User: The target is a thyroglobulin type-1 domain-containing protein from Percomorphaceae.

Target sequence: LNTVSVLLTTSTCFHTRPKTPCEHHKERAQATGSQGYPVAGAYVPQCDADGLYIPLQCHTSTGYCWCVNKDGQERAGTRTPPGSQPKDCVKPGETVGFR

Starting nanobody, numbered sequentially along the chain: QVQLVESGGGLVQPGGSLRLSCAASGSIFSESLMGWYRQAPGKQRELVAHINPDGIIDYADSVKGRFTISRDNAKNTVYLQMNSLKPEDTAVYYCNERTFTYNSGSGGTLTVRISWGQGTQVTVSS

Co-folded model of the target and the binder:
């Protein structure tokens, strides 16, 4: 044992937090393509730095957008077509009615 | 700031053709979802076609096989070639650009910006 080896074996500084459901979903969406790249036009979930679903989700290839709860479940009545302005998903009390 | 300028509209007889153009400025055109919409008198604006940065295209069922959308990223221009025109194609045609801005920080956000042109009239009449 040398001091360098002991420091490397206690290298807790390389711990990353466990992936969240949003991050797993994003990884699965990105891995569905041939050779590990995304299928063109596939929906890829948007996650924040803490790994939570961003309240507004968009399918950027088609332009549809919708609001989600923290589990990524779409809020009923919030899906908007590409020609319309998306809903404001962050309003207080807007979490009622999740599907 | 984004500006979208449509051209190429006009009066045409049934069965005729027109090519619409939409020149964009002030945007990162190559990364935008570009589209054509139309609105006939007394009707809601409807999607005609859109094309994403990867070249994935979607058409309204009513125009499939007759209309072709394309983009030229070098000229920041999207086109709509309209063949076999019918009276029901009469409408104001609008160019649309949609951009997505992703801020992934803690409490991160997705912002969608929608830009519209002023429209160009297409009239199909005998």
């Amino acid at each position: 044992l040398n001091t360098v080896s002991v420091l490397l074996t206690t290298s807790t500084c390389f711990h990353t937090r466990p992936k969240t459901p949003c991050e797993h979903h994003k990884e699965r969406a990105q891995a569905t393509g041939s050779q590990g790249y995304p299928v063109a036009g596939a929906y890829v979930p948007q996650c924040d730095a803490d790994g939570l679903y961003i309240p507004l989700q968009c399918h950027t290839s088609t332009g549809y957008c919708w609001c989600v709860n923290k589990d990524g479940q779409e809020r009923a009545g919030t899906r908007t077509p590409p020609g319309s302005q998306p809903k404001d998903c962050v309003k207080p009390g807007e979490t009622v009615g999740f599907r | 700031q984004v500006q979208l300028v449509e051209s190429g509209g006009g009066l045409v007889q049934p069965g005729g053709s027109l090519r619409l153009s939409c020149a964009a400025s002030g945007s990162i055109f190559s990364e935008s979802l570009m589209g054509w919409y139309r609105q006939a008198p007394g009707k809601q604006r409807e999607l005609v076609a859109h094309i994403n940065p990867d070249g994935i295209i979607d058409y309204a069922d009513s125009v499939k096989g007759r209309f072709t959308i394309s983009r030229d990223n070098a000229k920041n221009t999207v086109y709509l070639q309209m063949n076999s025109l019918k009276p029901e194609d009469t409408a104001v045609y609008y160019c649309n650009e949609r951009t997505f801005t992703y801020n992934s920080g803690s409490g991160g956000t997705l912002t969608v910006r929608i830009s519209w042109g002023q429209g160009t009239q297409v009239t199909v009449s005998s």

Advisor: All structures and binding outcomes here are computed predictions, not measurements.

User: Does Y102H+S104R+G108R weaken or strengthen the nanobody's grip?

Advisor: It weakens the predicted grip greatly. In the starting CDR3, Y102 packs against target Q46 and I54, Y102 and S104 hydrogen-bond to the target backbone, and G108 grazes target D48. The variant has no reliable pose, so the responsible mutation is unclear.

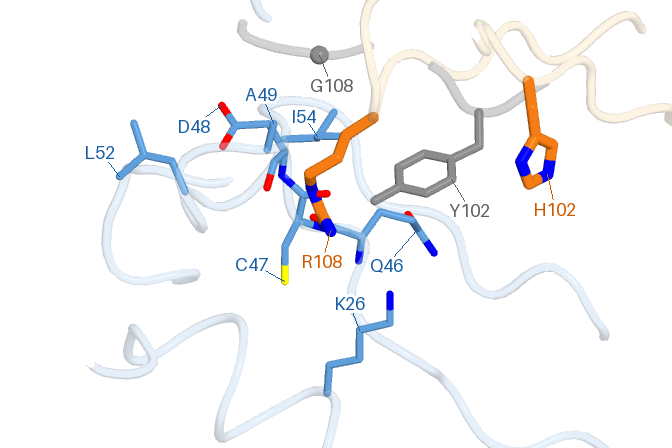
Y102H and G108R overlaid on the baseline pose near target Q46, D48 and I54, with old side chains gray, new ones orange and target residues blue. These views use one predicted model apiece and draw its polar contacts as dashes; some don't hold up in repeat predictions, and the text doesn't count them.

User: Does L33F+S106G bind more poorly than the baseline?

Advisor: Yes, far more poorly in the prediction. L33 in CDR1 rests on target S61, and S106 in CDR3 hydrogen-bonds to target D50. Phenylalanine adds bulk and glycine removes the hydroxyl, but no dependable pose emerges to show which matters.

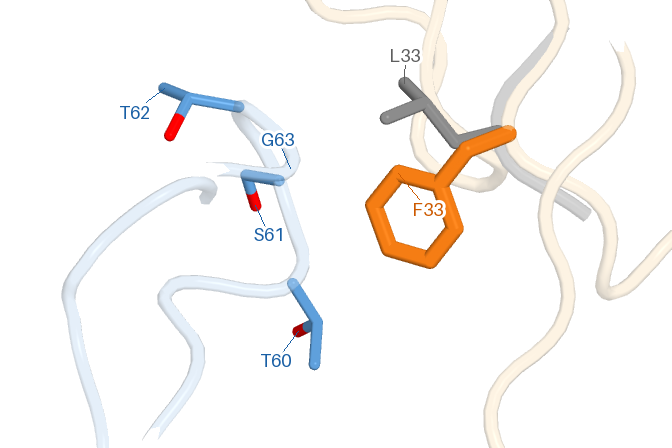
L33F overlaid on the baseline pose near target S61 and T62.

User: Characterise the effect of F100R+S106K+G108Y.

Advisor: Very unfavourable for predicted binding, with no convincing pose. The CDR3 ring of F100, which covers target C58 and T60, gives way to a charge, while positions 106 and 108 grow much larger. Any of these could contribute.

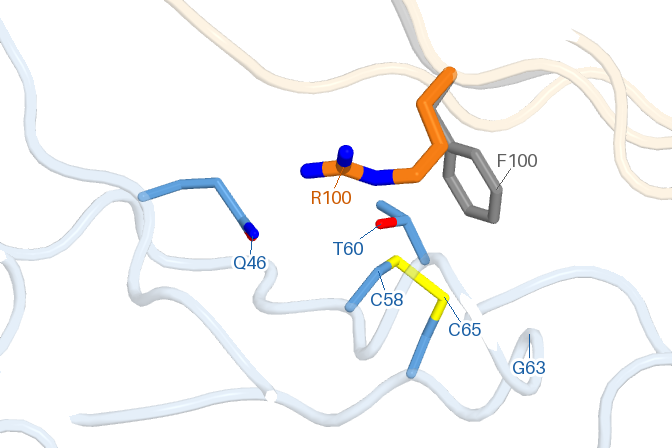
F100R overlaid on the baseline pose near target C58 and T60.

User: Is N52S+L110G a downgrade?

Advisor: No, a predicted upgrade, and the new baseline. In CDR2, S52 still touches target S61 but loses asparagine's hydrogen bond. In CDR3, glycine gives up leucine's packing on target Q46, L56 and C58. Binder I56 gains contact with target G41 and S61, and F100 shifts from target T60 to Q46. That resettling may help, but neither mutation can be credited alone.

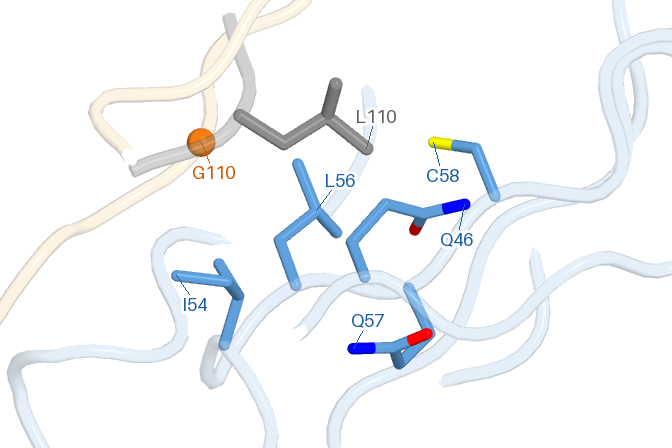
L110G near target Q46, L56 and C58.

User: Does S104W+G108F weaken or strengthen the grip?

Advisor: It weakens it sharply, the prediction yielding no trustworthy pose. S104 makes a backbone hydrogen bond with target A49, and G108 lies close to target D48 and P55. Large rings may crowd this stretch of CDR3.

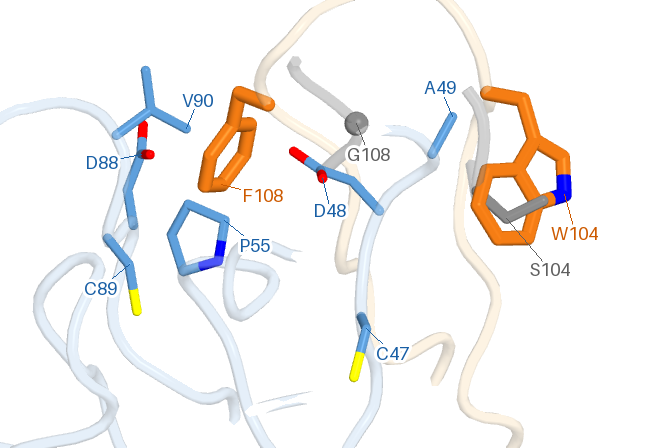
S104W and G108F overlaid on the baseline pose near target D48, A49 and P55.

User: Is D54E+Y102V+G110L a poorer binder than the baseline?

Advisor: No, it is predicted to bind more strongly and becomes the baseline. The restored L110 packs against target Q46, L56, Q57 and C58, and F100 returns to target T60. In CDR2, E54 keeps the hydrogen bond to target S61 but drops the one to G41. V102 holds target Q46 and releases I54. Refilling the hydrophobic patch is a plausible, unisolated cause.

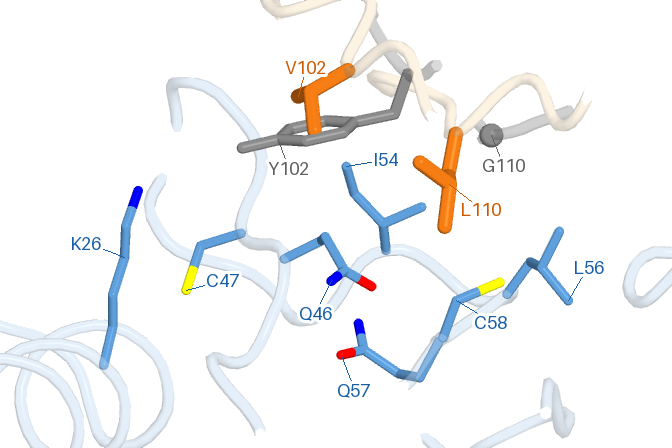
G110L and Y102V near target Q46, I54, L56 and C58.

User: What is the effect of L110F?

Advisor: Strongly unfavourable: predicted binding suffers. Phenylalanine touches the same target residues as leucine, Q46, L56, Q57 and C58, so the contacts do not explain it. A rigid, flat ring may simply fit less well.

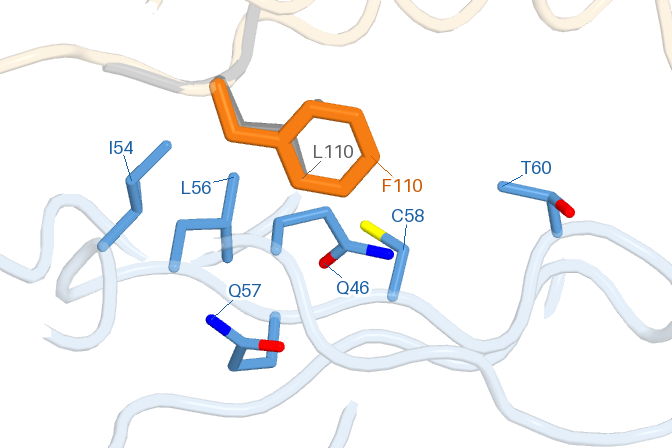
L110F near target Q46, L56, Q57 and C58.

User: Should I56V+G107R count as a downgrade?

Advisor: No, a lateral move in the prediction, so the baseline stays. The shorter V56 keeps target A40 but loses G41. R107 finds no lasting partner despite the nearby acidic target D48 and D50, and binder S106 loses its bond to D50.

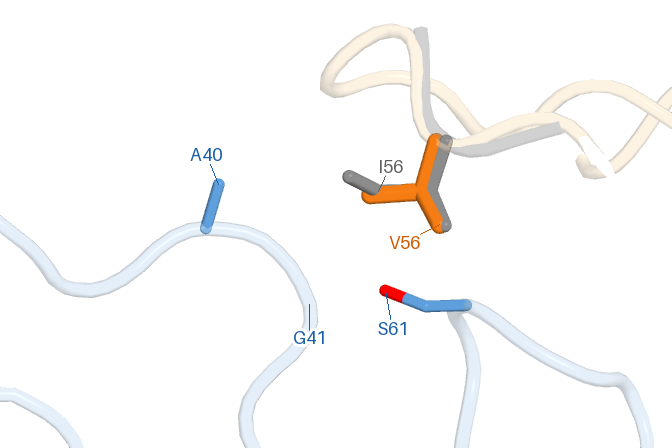
I56V near target A40 and G41.

User: Does L110M loosen or tighten the grip?

Advisor: Neither, the modelled grip is essentially unchanged, and leucine stays. Methionine covers target Q46, L56 and C58, missing only Q57. Its flexible, nonpolar chain probably adapts where the ring could not.

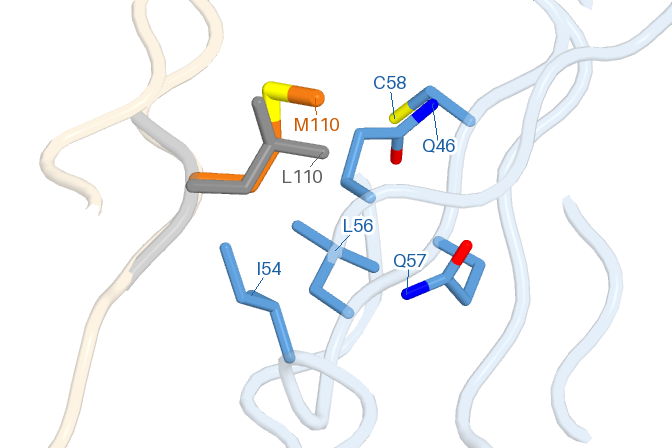
L110M near target Q46, L56 and C58.

User: Does R98T bind more poorly than the baseline?

Advisor: No, it is predicted to bind more strongly and is carried forward. R98 in CDR3 hydrogen-bonds to the backbone of target G63 and S84 and packs on P82, whereas threonine makes no persistent contact. These losses do not explain the gain; perhaps burying a long, charged side chain costs more than its bonds repay.

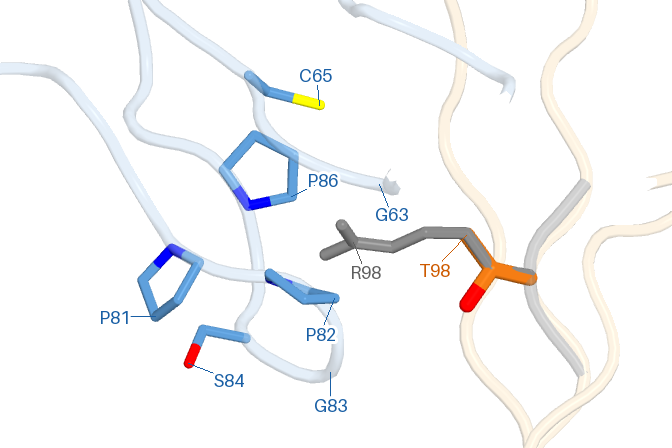
R98T near target G63, P82 and S84.

User: Characterise the effect of S52T+F100N+G108S.

Advisor: Very unfavourable for computed binding. T52 still touches target S61 and S108 meets target D48, but the small, polar N100 only brushes target C58 and T60. Binder E54, I56 and V102 also lose contacts. Losing the ring is a likely cause, though not isolated.

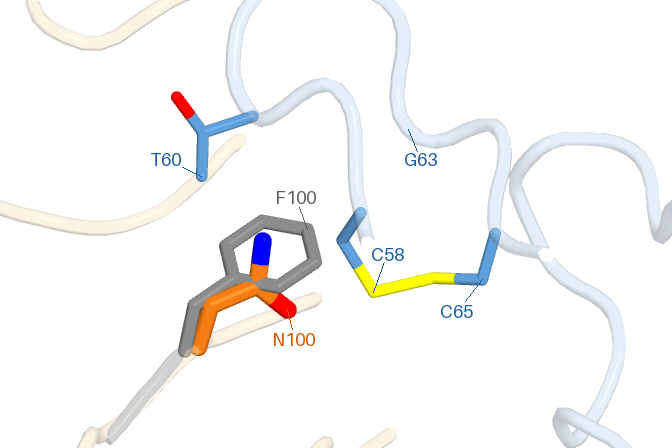
F100N near target C58 and T60.

User: Is G105F a step down?

Advisor: No, a predicted sideways step, and it is not kept. The backbone hydrogen bond from this CDR3 position to target A49 disappears, and the ring finds no stable partner. That bond seems dispensable.

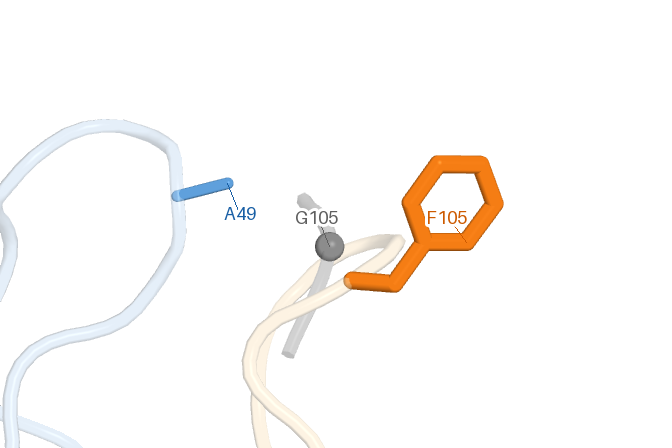
G105F near target A49.

User: Does G108S alone weaken or strengthen the grip?

Advisor: Neither, by prediction, so glycine stays. Serine turns glancing contacts with target D48 and I54 into packing, and binder V102 reaches I54 too. This tolerance points to S52T or F100N for the earlier loss.

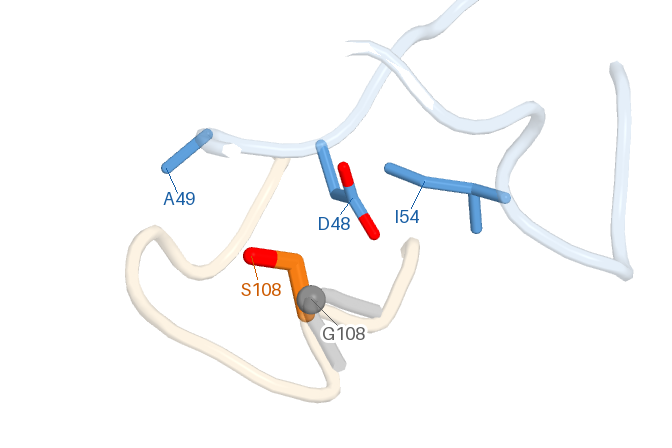
G108S near target D48 and I54.

User: Is F100Y a poorer binder than the baseline?

Advisor: No, predicted binding is comparable, and the baseline stands. Tyrosine covers target C58 and T60 as phenylalanine does, suggesting that the ring does the work and the hydroxyl adds little.

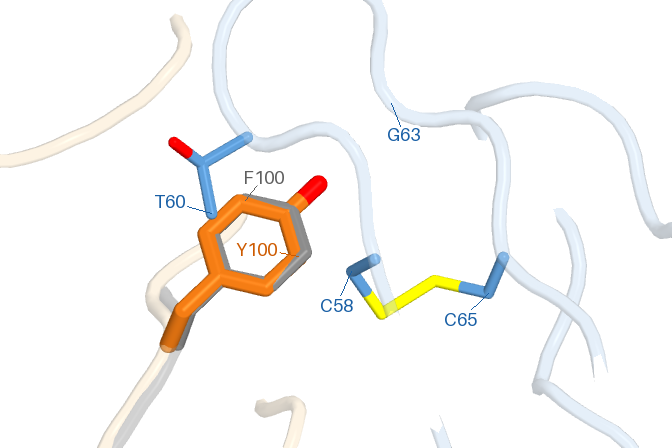
F100Y near target C58 and T60.

User: What effect does S52Y+V112R have?

Advisor: A very unfavourable one: the prediction settles on no reliable pose. S52 sits against target S61, and V112 in CDR3 against the nonpolar ring of target P86. Either a bulky tyrosine or a charged arginine could disrupt such close packing.

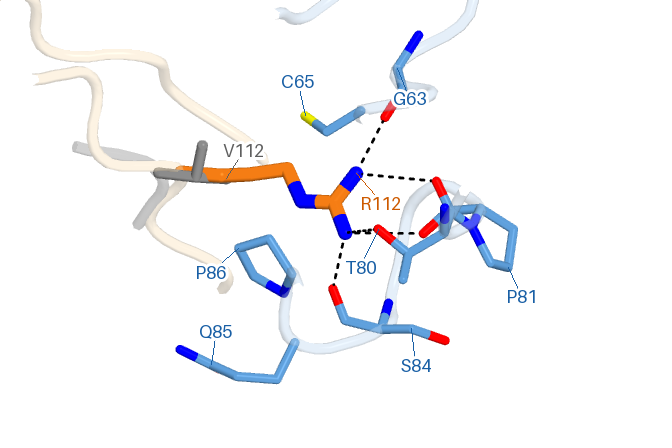
V112R near target C65 and P86.

User: Is S106G+G108S+V112M a downgrade?

Advisor: Yes, a predicted downgrade. G106 loses the hydrogen bond to target D50, S108 touches target D48, and M112 reaches target C65 as well as P86. Binder I56 slips off target G41. Since G108S alone is neutral, suspicion falls on the other mutations or their combination.

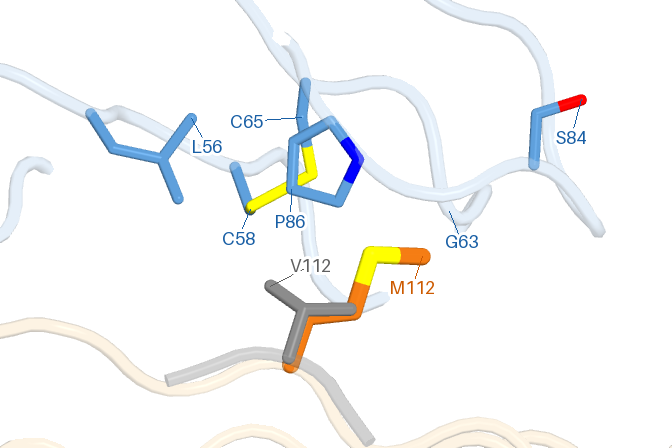
V112M near target C65 and P86.

User: Does I114N weaken or strengthen the grip?

Advisor: Neither, the expected grip is about the same, and isoleucine stays. This CDR3 position trades packing on target S84 for a hydrogen bond to its backbone and contact with G83, apparently an even exchange.

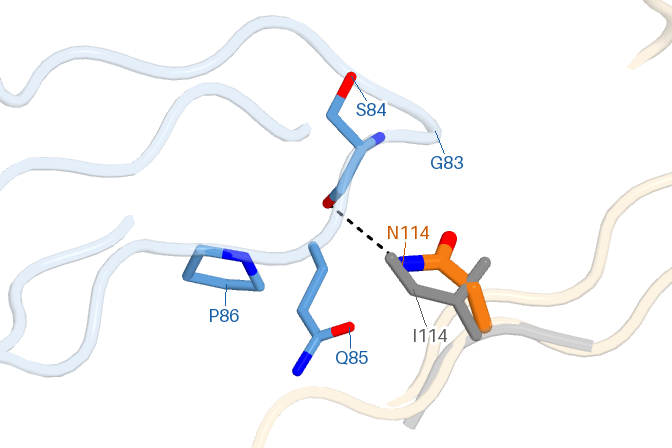
I114N near target G83 and S84.

User: Does I56N+F100R+L110W bind more poorly than the baseline?

Advisor: Yes, far more poorly in the model. N56 leaves target A40 and G41 for S61. R100 hydrogen-bonds to the backbone of target G63 but abandons T60, and W110 bonds to that of target L56 but loses Q57. Binder Y37, E54 and V102 also shed contacts. The new bonds seemingly cannot offset the disturbed packing.

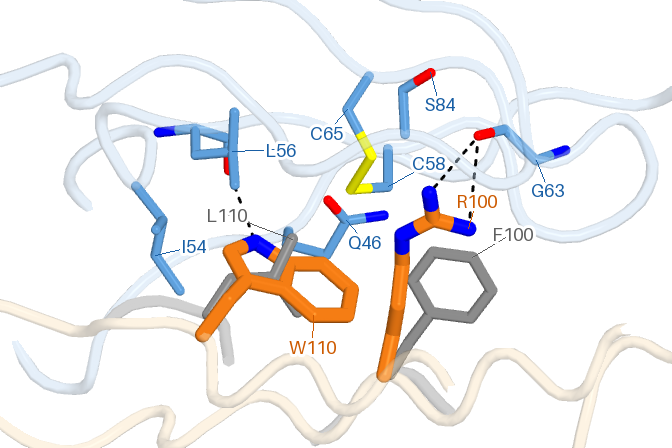
L110W and F100R near target L56, C58 and G63.

User: Which design is best overall, and what does this target want?

Advisor: The best carries N52S+D54E+R98T+Y102V and is predicted to bind far better than the start, with a confidently modelled interface.

Final sequence: QVQLVESGGGLVQPGGSLRLSCAASGSIFSESLMGWYRQAPGKQRELVAHISPEGIIDYADSVKGRFTISRDNAKNTVYLQMNSLKPEDTAVYYCNETTFTVNSGSGGTLTVRISWGQGTQVTVSS

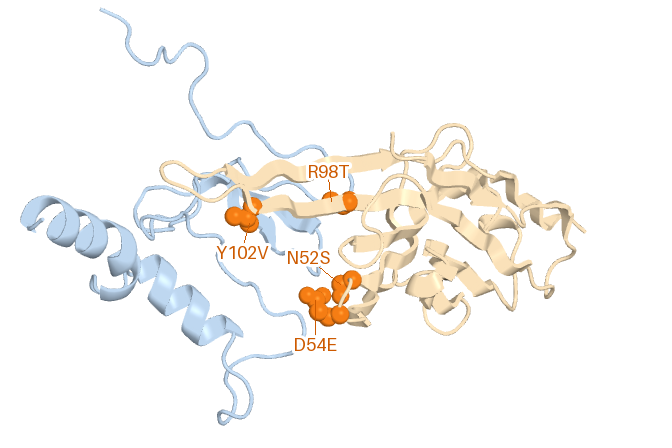
The final complex, with the target pale blue, the binder pale orange and side chains that differ from the start as orange spheres.

The predictions favor nonpolar CDR3 packing around target Q46, L56, C58 and T60: phenylalanine or tyrosine at binder position 100, and leucine or methionine at 110, with V102 and V112 alongside. At 98 they prefer threonine to arginine, the only gain traced to a single mutation.

In CDR2, the favored design places a small S52 and a hydrogen-bonding E54 against target S61, with an aliphatic residue at 56 on target A40. Framework Y37 and W116 hold target G83, though neither is varied. Binder positions 105 and 114 are forgiving.

The predictions argue against phenylalanine at 110. Less certainly, since these appear only in combinations, they disfavor losing the ring at 100 and adding large side chains at 52, 104, 108 or 112. Extra contacts or hydrogen bonds alone do not promise better predicted binding.